The target was acyl carrier protein from Lactobacillales.

Target sequence: MLPTNTTVEIVSQLLVERFGVDENKVGNDLVFSRDLGADSLDIIEVVMQLEDKFEIRIADDDLENIQTMGDLVRIIDHEVASK

Starting antibody Fv, numbered sequentially along each chain: VH: QVQLVQSGAEVKKPGASVKVSCKASGYTFTHDSIHWVRQAPGQGLEWMGRIKLRNGDTKYAPRLQDRVTMTRDTSTSTVYMELSSLRSEDTAVYYCARTLSDEDYGMDVWGQGTTVTVSS VL: DVVMTQSPLSLPVTLGQPASISCKSSQSSKSSRLSKLLNWFQQRPGQSPRRLIYKASNLASGVPDRFSGSGSGTDFTLKISRVEAEDVGVYYCMQGLFYPPTFGQGTRLEIK

Structure prediction before any mutation:
Amino acid sequence: MLPTNTTVEIVSQLLVERFGVDENKVGNDLVFSRDLGADSLDIIEVVMQLEDKFEIRIADDDLENIQTMGDLVRIIDHEVASK
Amino acid sequence: QVQLVQSGAEVKKPGASVKVSCKASGYTFTHDSIHWVRQAPGQGLEWMGRIKLRNGDTKYAPRLQDRVTMTRDTSTSTVYMELSSLRSEDTAVYYCARTLSDEDYGMDVWGQGTTVTVSS
Amino acid sequence: DVVMTQSPLSLPVTLGQPASISCKSSQSSKSSRLSKLLNWFQQRPGQSPRRLIYKASNLASGVPDRFSGSGSGTDFTLKISRVEAEDVGVYYCMQGLFYPPTFGQGTRLEIK
């Protein structure tokens, strides 16, 4: 794919910066707890940063269901489309 | 049964450094963070920072980031907190505390504390 | 740094009576999720802190059910339904949402 998916790209950059993970291992299949050792604070901080960046609000019910990068990307795309 | 056991009391002069250890037992280090919290005599609790045991990632309180270093030794399930350029106001009990990433959201197990006294 | 203000700072209580401790955050913006990282700790005399409550209202393992936590937004409360002698100590709230994490100044509970 030549065009960049902005949501995927933005989320990927944030995860690489915050967790120091190899760019090659970042993708929609990435599991936050298993692959990054992320705790609930990490997830909430990531979500809050992305809410600011995309100018959206992610519901607490959705937040509790986030396990993978793909989950997060789907939620963000849904909220952005619903603006 | 999960335990955090800290190294013994230290007496230091101003300008020196101190390195306190915190050894975990009774569980496998996979997704834990170890936090350090200090308490000056008769005062409240101050968060100093944390280190993730999986990869060594650290985050420090802004007031201390120039002077604190946290490291880990996964082979011995031990973390270390080093505070440099000690001053009398660094006299405190230093605690380590565990945070699990999977089930728990903060400091469910605490070490016994290490008294560090800084005096001339 | 976000200041967590506890009240009262000193709480003398008669055995068997209820106790209530307030904890309020200085930051109101973006605080709707504060309860998810709002903890309460008990420090008995001469001991390390012990977690009582996590996520504002969940009782930690091994903590008696006479302890309860509540609150949302910026305002949180720890309650003890019937104070026992073993409850003597200092109680701290802690927020983990805003960097850096911060504790309240502590509430000293004593039997009068």

All structures and outcomes here were computed, and none was checked by experiment.

In trial 1, the predicted binding call for phenylalanine in place of heavy-chain Tyr105 was no change. This CDR-H3 tyrosine had rested against the target's Ser40. The variant could not be placed reliably, but the hydroxyl appeared dispensable. The starting design remained the parent, the best design so far.

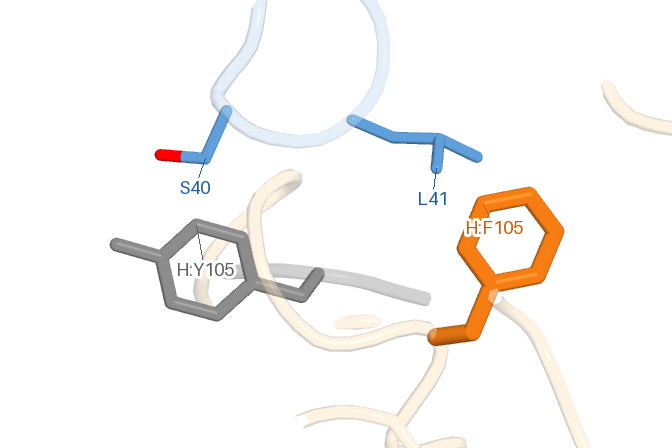
Phenylalanine (orange) in place of heavy-chain Tyr105 (gray), with target Ser40 and Leu41 in blue. The close-ups each come from a single predicted structure, whose polar contacts are dashed; the text follows the consensus of the predictions, so the two can differ.

In trial 2, lysine in place of light-chain Gly96 yielded a looser predicted binder and was dropped. The glycine, in CDR-L3, had only grazed target Leu41. A long, charged side chain may have suited that hydrophobic neighbour poorly, though the new pose was uncertain.

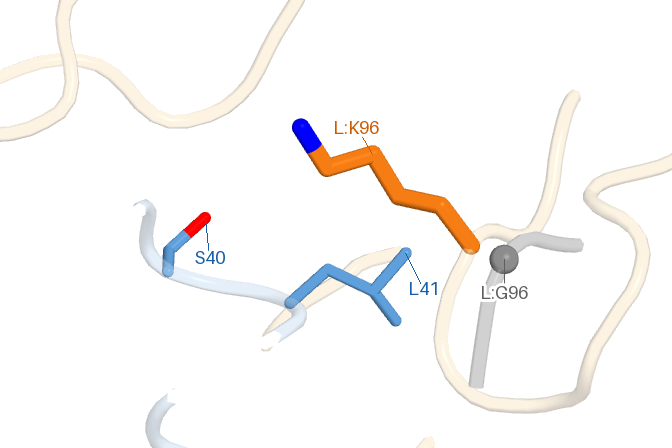
Lysine in place of light-chain Gly96, with target Ser40 and Leu41.

Applied to the parent in trial 3, tyrosine in place of light-chain Lys36 was computed to be binding-neutral and was not kept. The CDR-L1 lysine had lain against target Ile44 and Asp60 and formed a salt bridge with Glu64. Without a dependable pose, it was unclear what the ring offered in exchange.

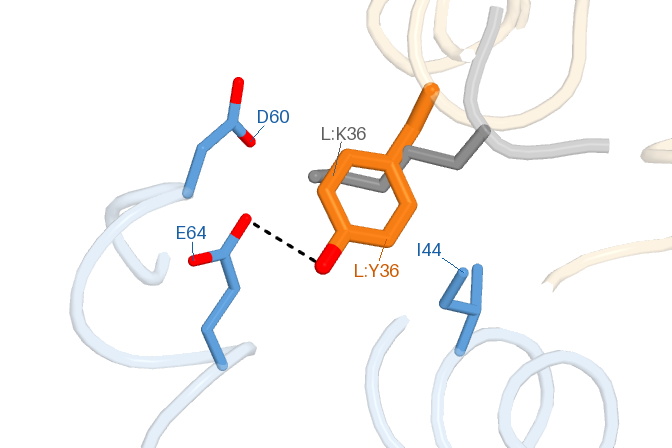
Tyrosine in place of light-chain Lys36, with target Ile44, Asp60 and Glu64.

In trial 4, modelling histidine in place of light-chain Ser32 gave improved binding. The CDR-L1 serine had made no lasting contact, whereas histidine leaned on target Arg57. Its larger, flat ring probably reached a surface that serine could not. This variant became the parent.

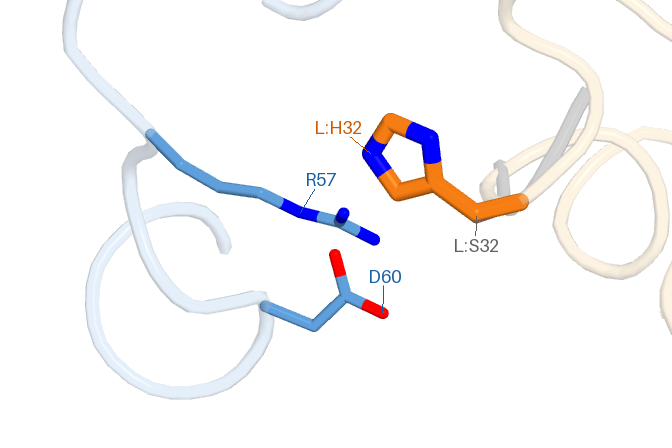
Histidine in place of light-chain Ser32, with target Arg57 and Asp60.

Relative to the parent, proline in place of heavy-chain Tyr105 seemed in trial 5 to favor predicted complex formation. Tyrosine had touched and hydrogen-bonded to target Ser40, while proline held no consistent contact. In the light chain, Lys30 gained a salt bridge to target Glu51, Arg33 left target Leu63, and Lys36 lost its bridge to target Glu64. These contacts did not readily explain the gain, although proline may have stiffened the loop. It was carried forward.

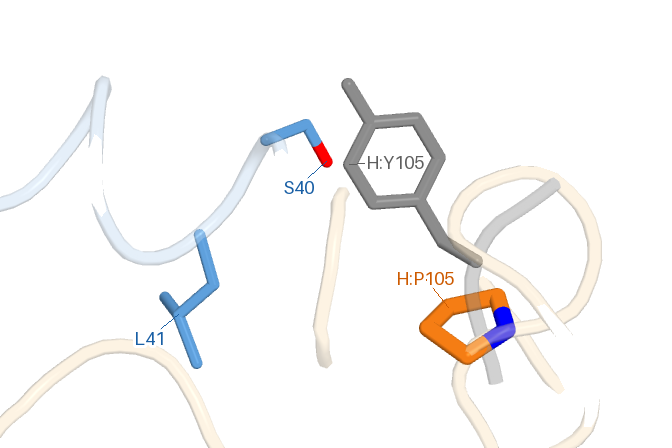
Proline in place of heavy-chain Tyr105, with target Ser40 and Leu41.

In trial 6, the computed call for leucine in place of heavy-chain Asp102 was a large loss of binding. Despite sitting against the like-charged target Asp39, this CDR-H3 aspartate had hydrogen-bonded to the backbone of target Ser40. Leucine still touched Ser40 but could not make that bond, a likely cause of the loss, though light-chain contacts also shifted. Aspartate stayed.

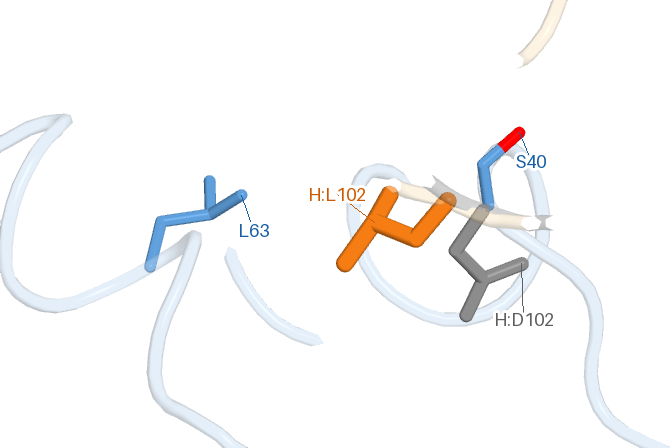
Leucine in place of heavy-chain Asp102, with target Ser40 and Leu63 and the parent overlaid on the new pose.

In trial 7, methionine in place of heavy-chain Lys52 yielded a far looser predicted binder and was set aside. The CDR-H2 lysine had formed salt bridges with target Asp39 and Asp42 and a hydrogen bond to the Gly37 backbone. The variant's pose was unresolved, but methionine's similar length pointed to the missing charged amine as the cause.

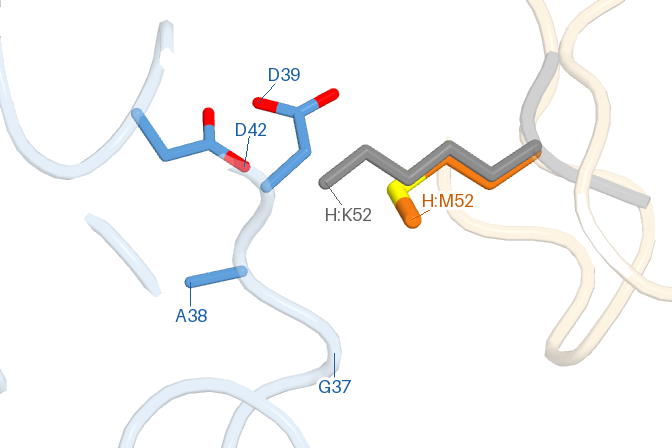
Methionine in place of heavy-chain Lys52, overlaid on the parent's pose, with target Gly37, Ala38, Asp39 and Asp42.

Applied to the parent in trial 8, tyrosine in place of light-chain Gly96 disfavored modelled binding. The ring pressed against target Leu41, which glycine had only brushed. Light-chain Arg33 and Phe98 also gained packing, but light-chain Lys30 lost its bridge to target Glu51. Taken with the lysine result, this suggested that the position tolerated bulk poorly. Glycine was retained.

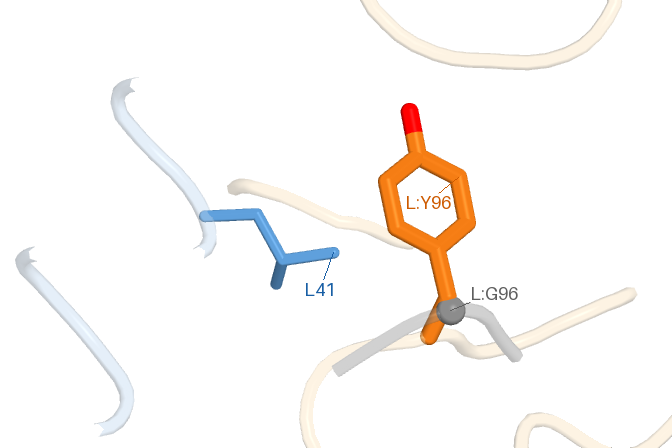
Tyrosine in place of light-chain Gly96, with target Leu41.

In trial 9, the prediction for arginine in place of light-chain Phe98 was impaired binding. The CDR-L3 phenylalanine had no persistent partner on the target, while arginine reached target Met48. That added contact did not account for the loss, and the parent stood.

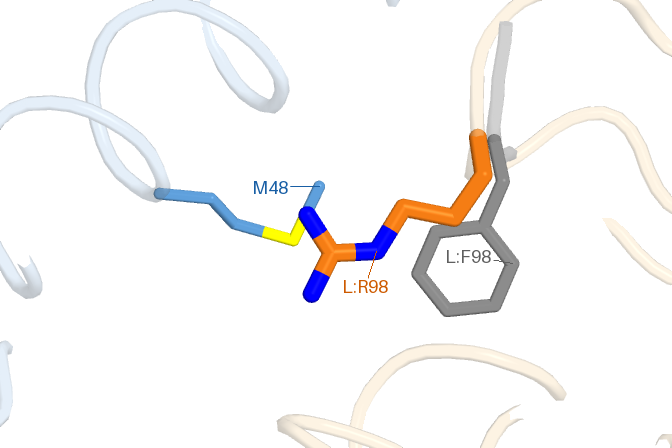
Arginine in place of light-chain Phe98, with target Met48.

Relative to the parent, glycine in place of light-chain Arg33 was predicted in trial 10 to strongly disfavor complex formation. The CDR-L1 arginine had made salt bridges to target Glu51 and Asp60 and a hydrogen bond to the Ile58 backbone. No trustworthy pose emerged, but removing the side chain presumably forfeited these links and may have loosened the loop. The replacement was discarded.

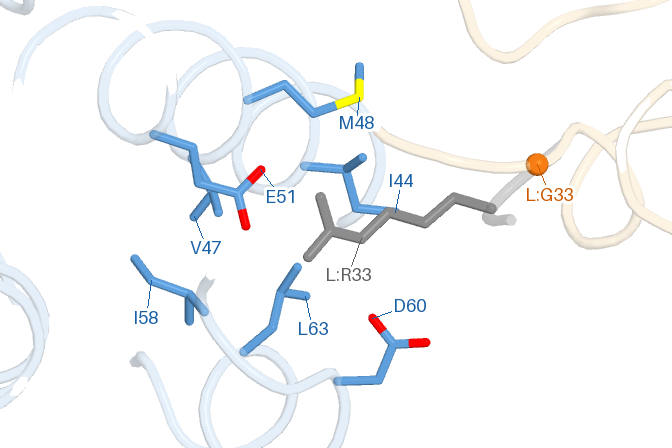
Glycine in place of light-chain Arg33, overlaid on the parent's pose, with target residues including Glu51, Ile58 and Asp60.

In trial 11, the predicted binding call for asparagine in place of light-chain Lys36 was a large loss. In this parent, lysine formed a salt bridge with target Asp60, whereas asparagine only skimmed Ile44, Asp60 and Leu63, probably lacking both reach and charge. Bridges from heavy-chain Lys59 to target Glu45 and from light-chain Lys30 to target Glu51 also disappeared. Lysine stayed.

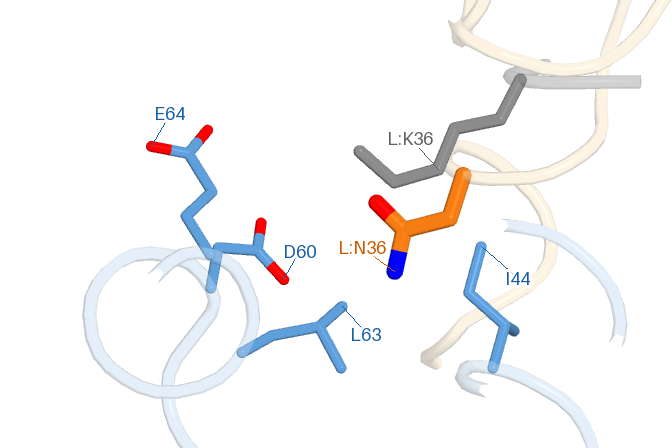
Asparagine in place of light-chain Lys36, with target Ile44, Asp60, Leu63 and Glu64.

In trial 12, tyrosine in place of light-chain Arg33 yielded a binder predicted to match the parent. Arginine's salt bridges were gone, but tyrosine hydrogen-bonded to target Glu51 and the Ile58 backbone and settled against Ile44, Val47, Met48 and Leu63. Light-chain Lys36 gained contacts too, while heavy-chain Lys52 lost its bond to target Gly37. Packing and hydrogen bonding apparently made up for the charge. The parent kept arginine.

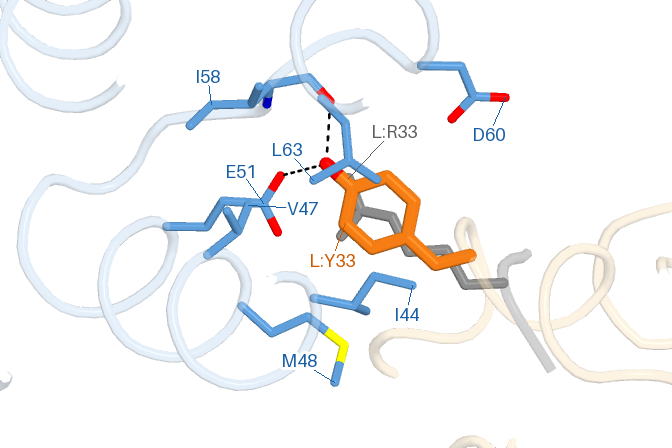
Tyrosine in place of light-chain Arg33, with target residues including Ile44, Met48, Glu51 and Ile58.

Applied to the parent in trial 13, methionine in place of light-chain His32 strongly disfavored computed binding and was dropped. Histidine had lain against target Arg57, and the variant's placement was uncertain. Since serine had also done worse here, the flat, polar ring seemed to matter more than size alone.

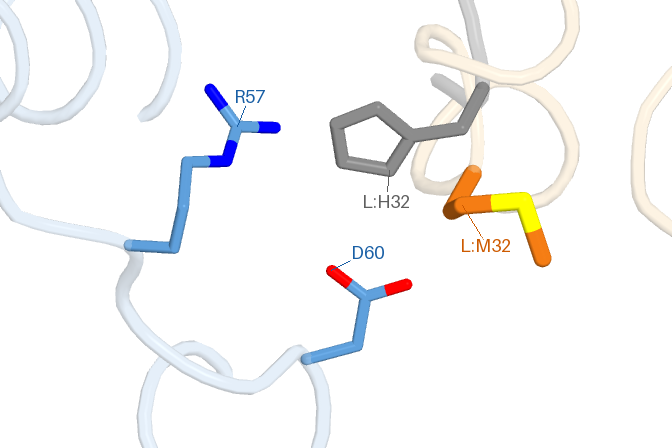
Methionine in place of light-chain His32, with target Arg57 and Asp60.

In trial 14, modelling leucine in place of light-chain Lys30 gave greatly impaired binding. This CDR-L1 lysine had touched target Met48 and formed salt bridges with Glu51 and Asp52 on the same helix. The new contacts could not be established, but a nonpolar side chain probably left those acids poorly partnered. The parent was unchanged.

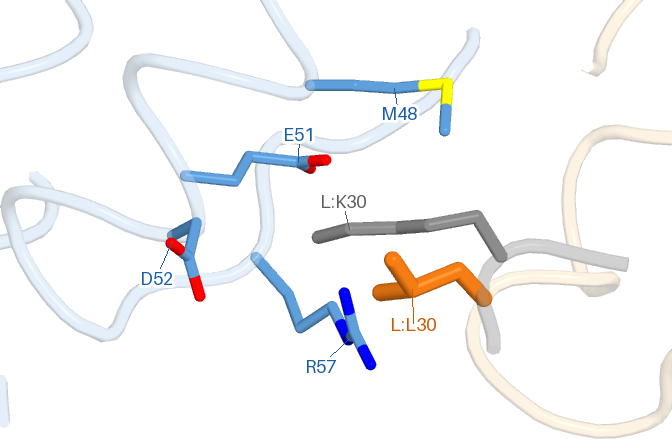
Leucine in place of light-chain Lys30, with target Met48, Glu51, Asp52 and Arg57.

Relative to the parent, histidine in place of light-chain Lys30 seemed in trial 15 to favor predicted complex formation. Histidine kept the contact with target Met48, rested against Glu51, and exchanged the salt bridges for hydrogen bonds to Glu51 and Asp52. Heavy-chain Asp102 also gained a hydrogen bond to target Ser40. Read alongside leucine, this suggested that the acids needed a hydrogen-bond donor more than a full positive charge. The variant became the parent.

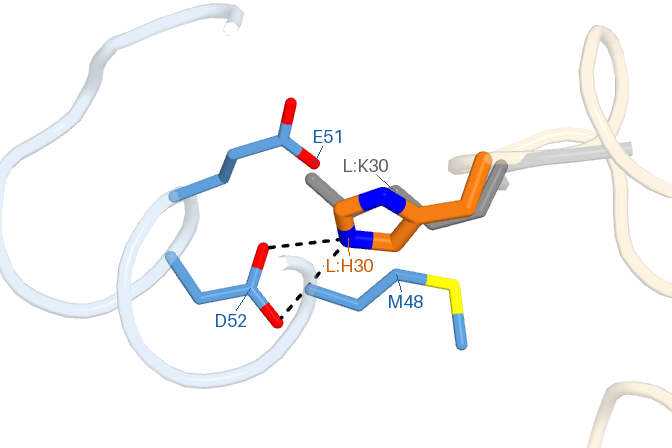
Histidine in place of light-chain Lys30, with target Met48, Glu51 and Asp52.

In trial 16, the computed binding call for tyrosine in place of light-chain Lys36 was a loss, so lysine remained. A salt bridge to target Asp60 was traded for packing against Ile44. The same replacement had been neutral in trial 3, so its cost apparently depended on the rest of the binder.

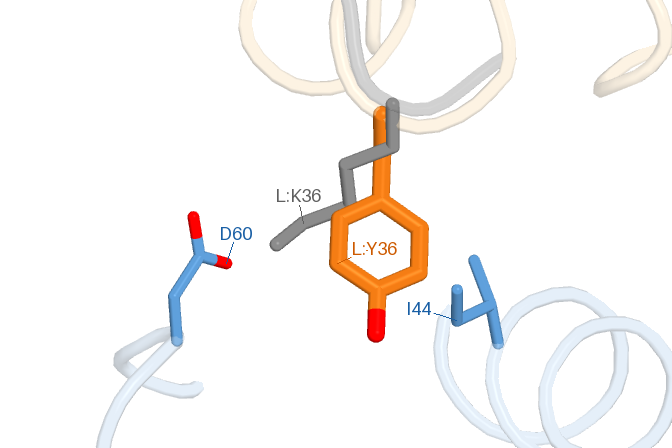
Tyrosine in place of light-chain Lys36, with target Ile44 and Asp60.

The best design overall came from trial 15 and carried light-chain His30, light-chain His32 and heavy-chain Pro105. It ranked far above the start in predicted binding, with moderate confidence in the modelled interface.

Its sequence was: VH: QVQLVQSGAEVKKPGASVKVSCKASGYTFTHDSIHWVRQAPGQGLEWMGRIKLRNGDTKYAPRLQDRVTMTRDTSTSTVYMELSSLRSEDTAVYYCARTLSDEDPGMDVWGQGTTVTVSS VL: DVVMTQSPLSLPVTLGQPASISCKSSQSSHSHRLSKLLNWFQQRPGQSPRRLIYKASNLASGVPDRFSGSGSGTDFTLKISRVEAEDVGVYYCMQGLFYPPTFGQGTRLEIK

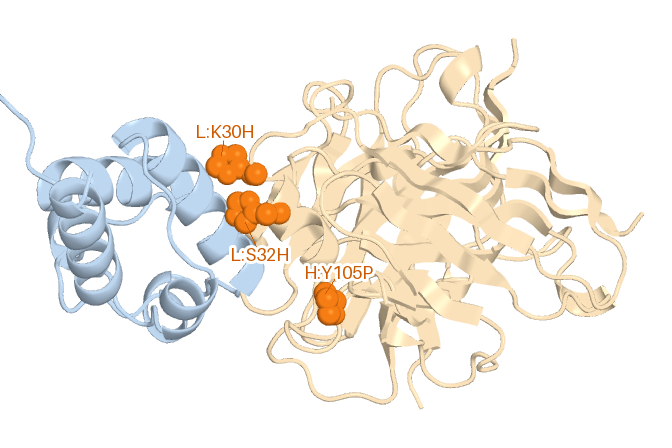
The whole final complex, with the target pale blue, the binder pale orange and side chains differing from the start as orange spheres.

The predictions favored a binder that met this acidic surface with positive charges and hydrogen-bond donors. On the heavy chain, that meant Lys52 at target Asp39 and Asp42, supported by Lys59, which was never varied, at target Glu45. Heavy-chain Asp102 was the acidic exception, bonding to target Ser40, and proline was preferred over an aromatic ring at heavy-chain position 105.

On the light chain, CDR-L1 carried most of the interface. The predictions favored histidine at position 30 for target Glu51 and Asp52, histidine at 32 against target Arg57, and lysine at 36 for target Asp60. Position 33 needed a large donor, arginine or tyrosine, able to reach target Glu51 and the Ile58 backbone. Light-chain Leu97, also unvaried, covered target Met48.

The predictions disfavored making the polar anchors nonpolar, shortening light-chain residues 33 or 36, enlarging light-chain Gly96, and putting arginine in place of light-chain Phe98. Added contact alone did not ensure better predicted binding.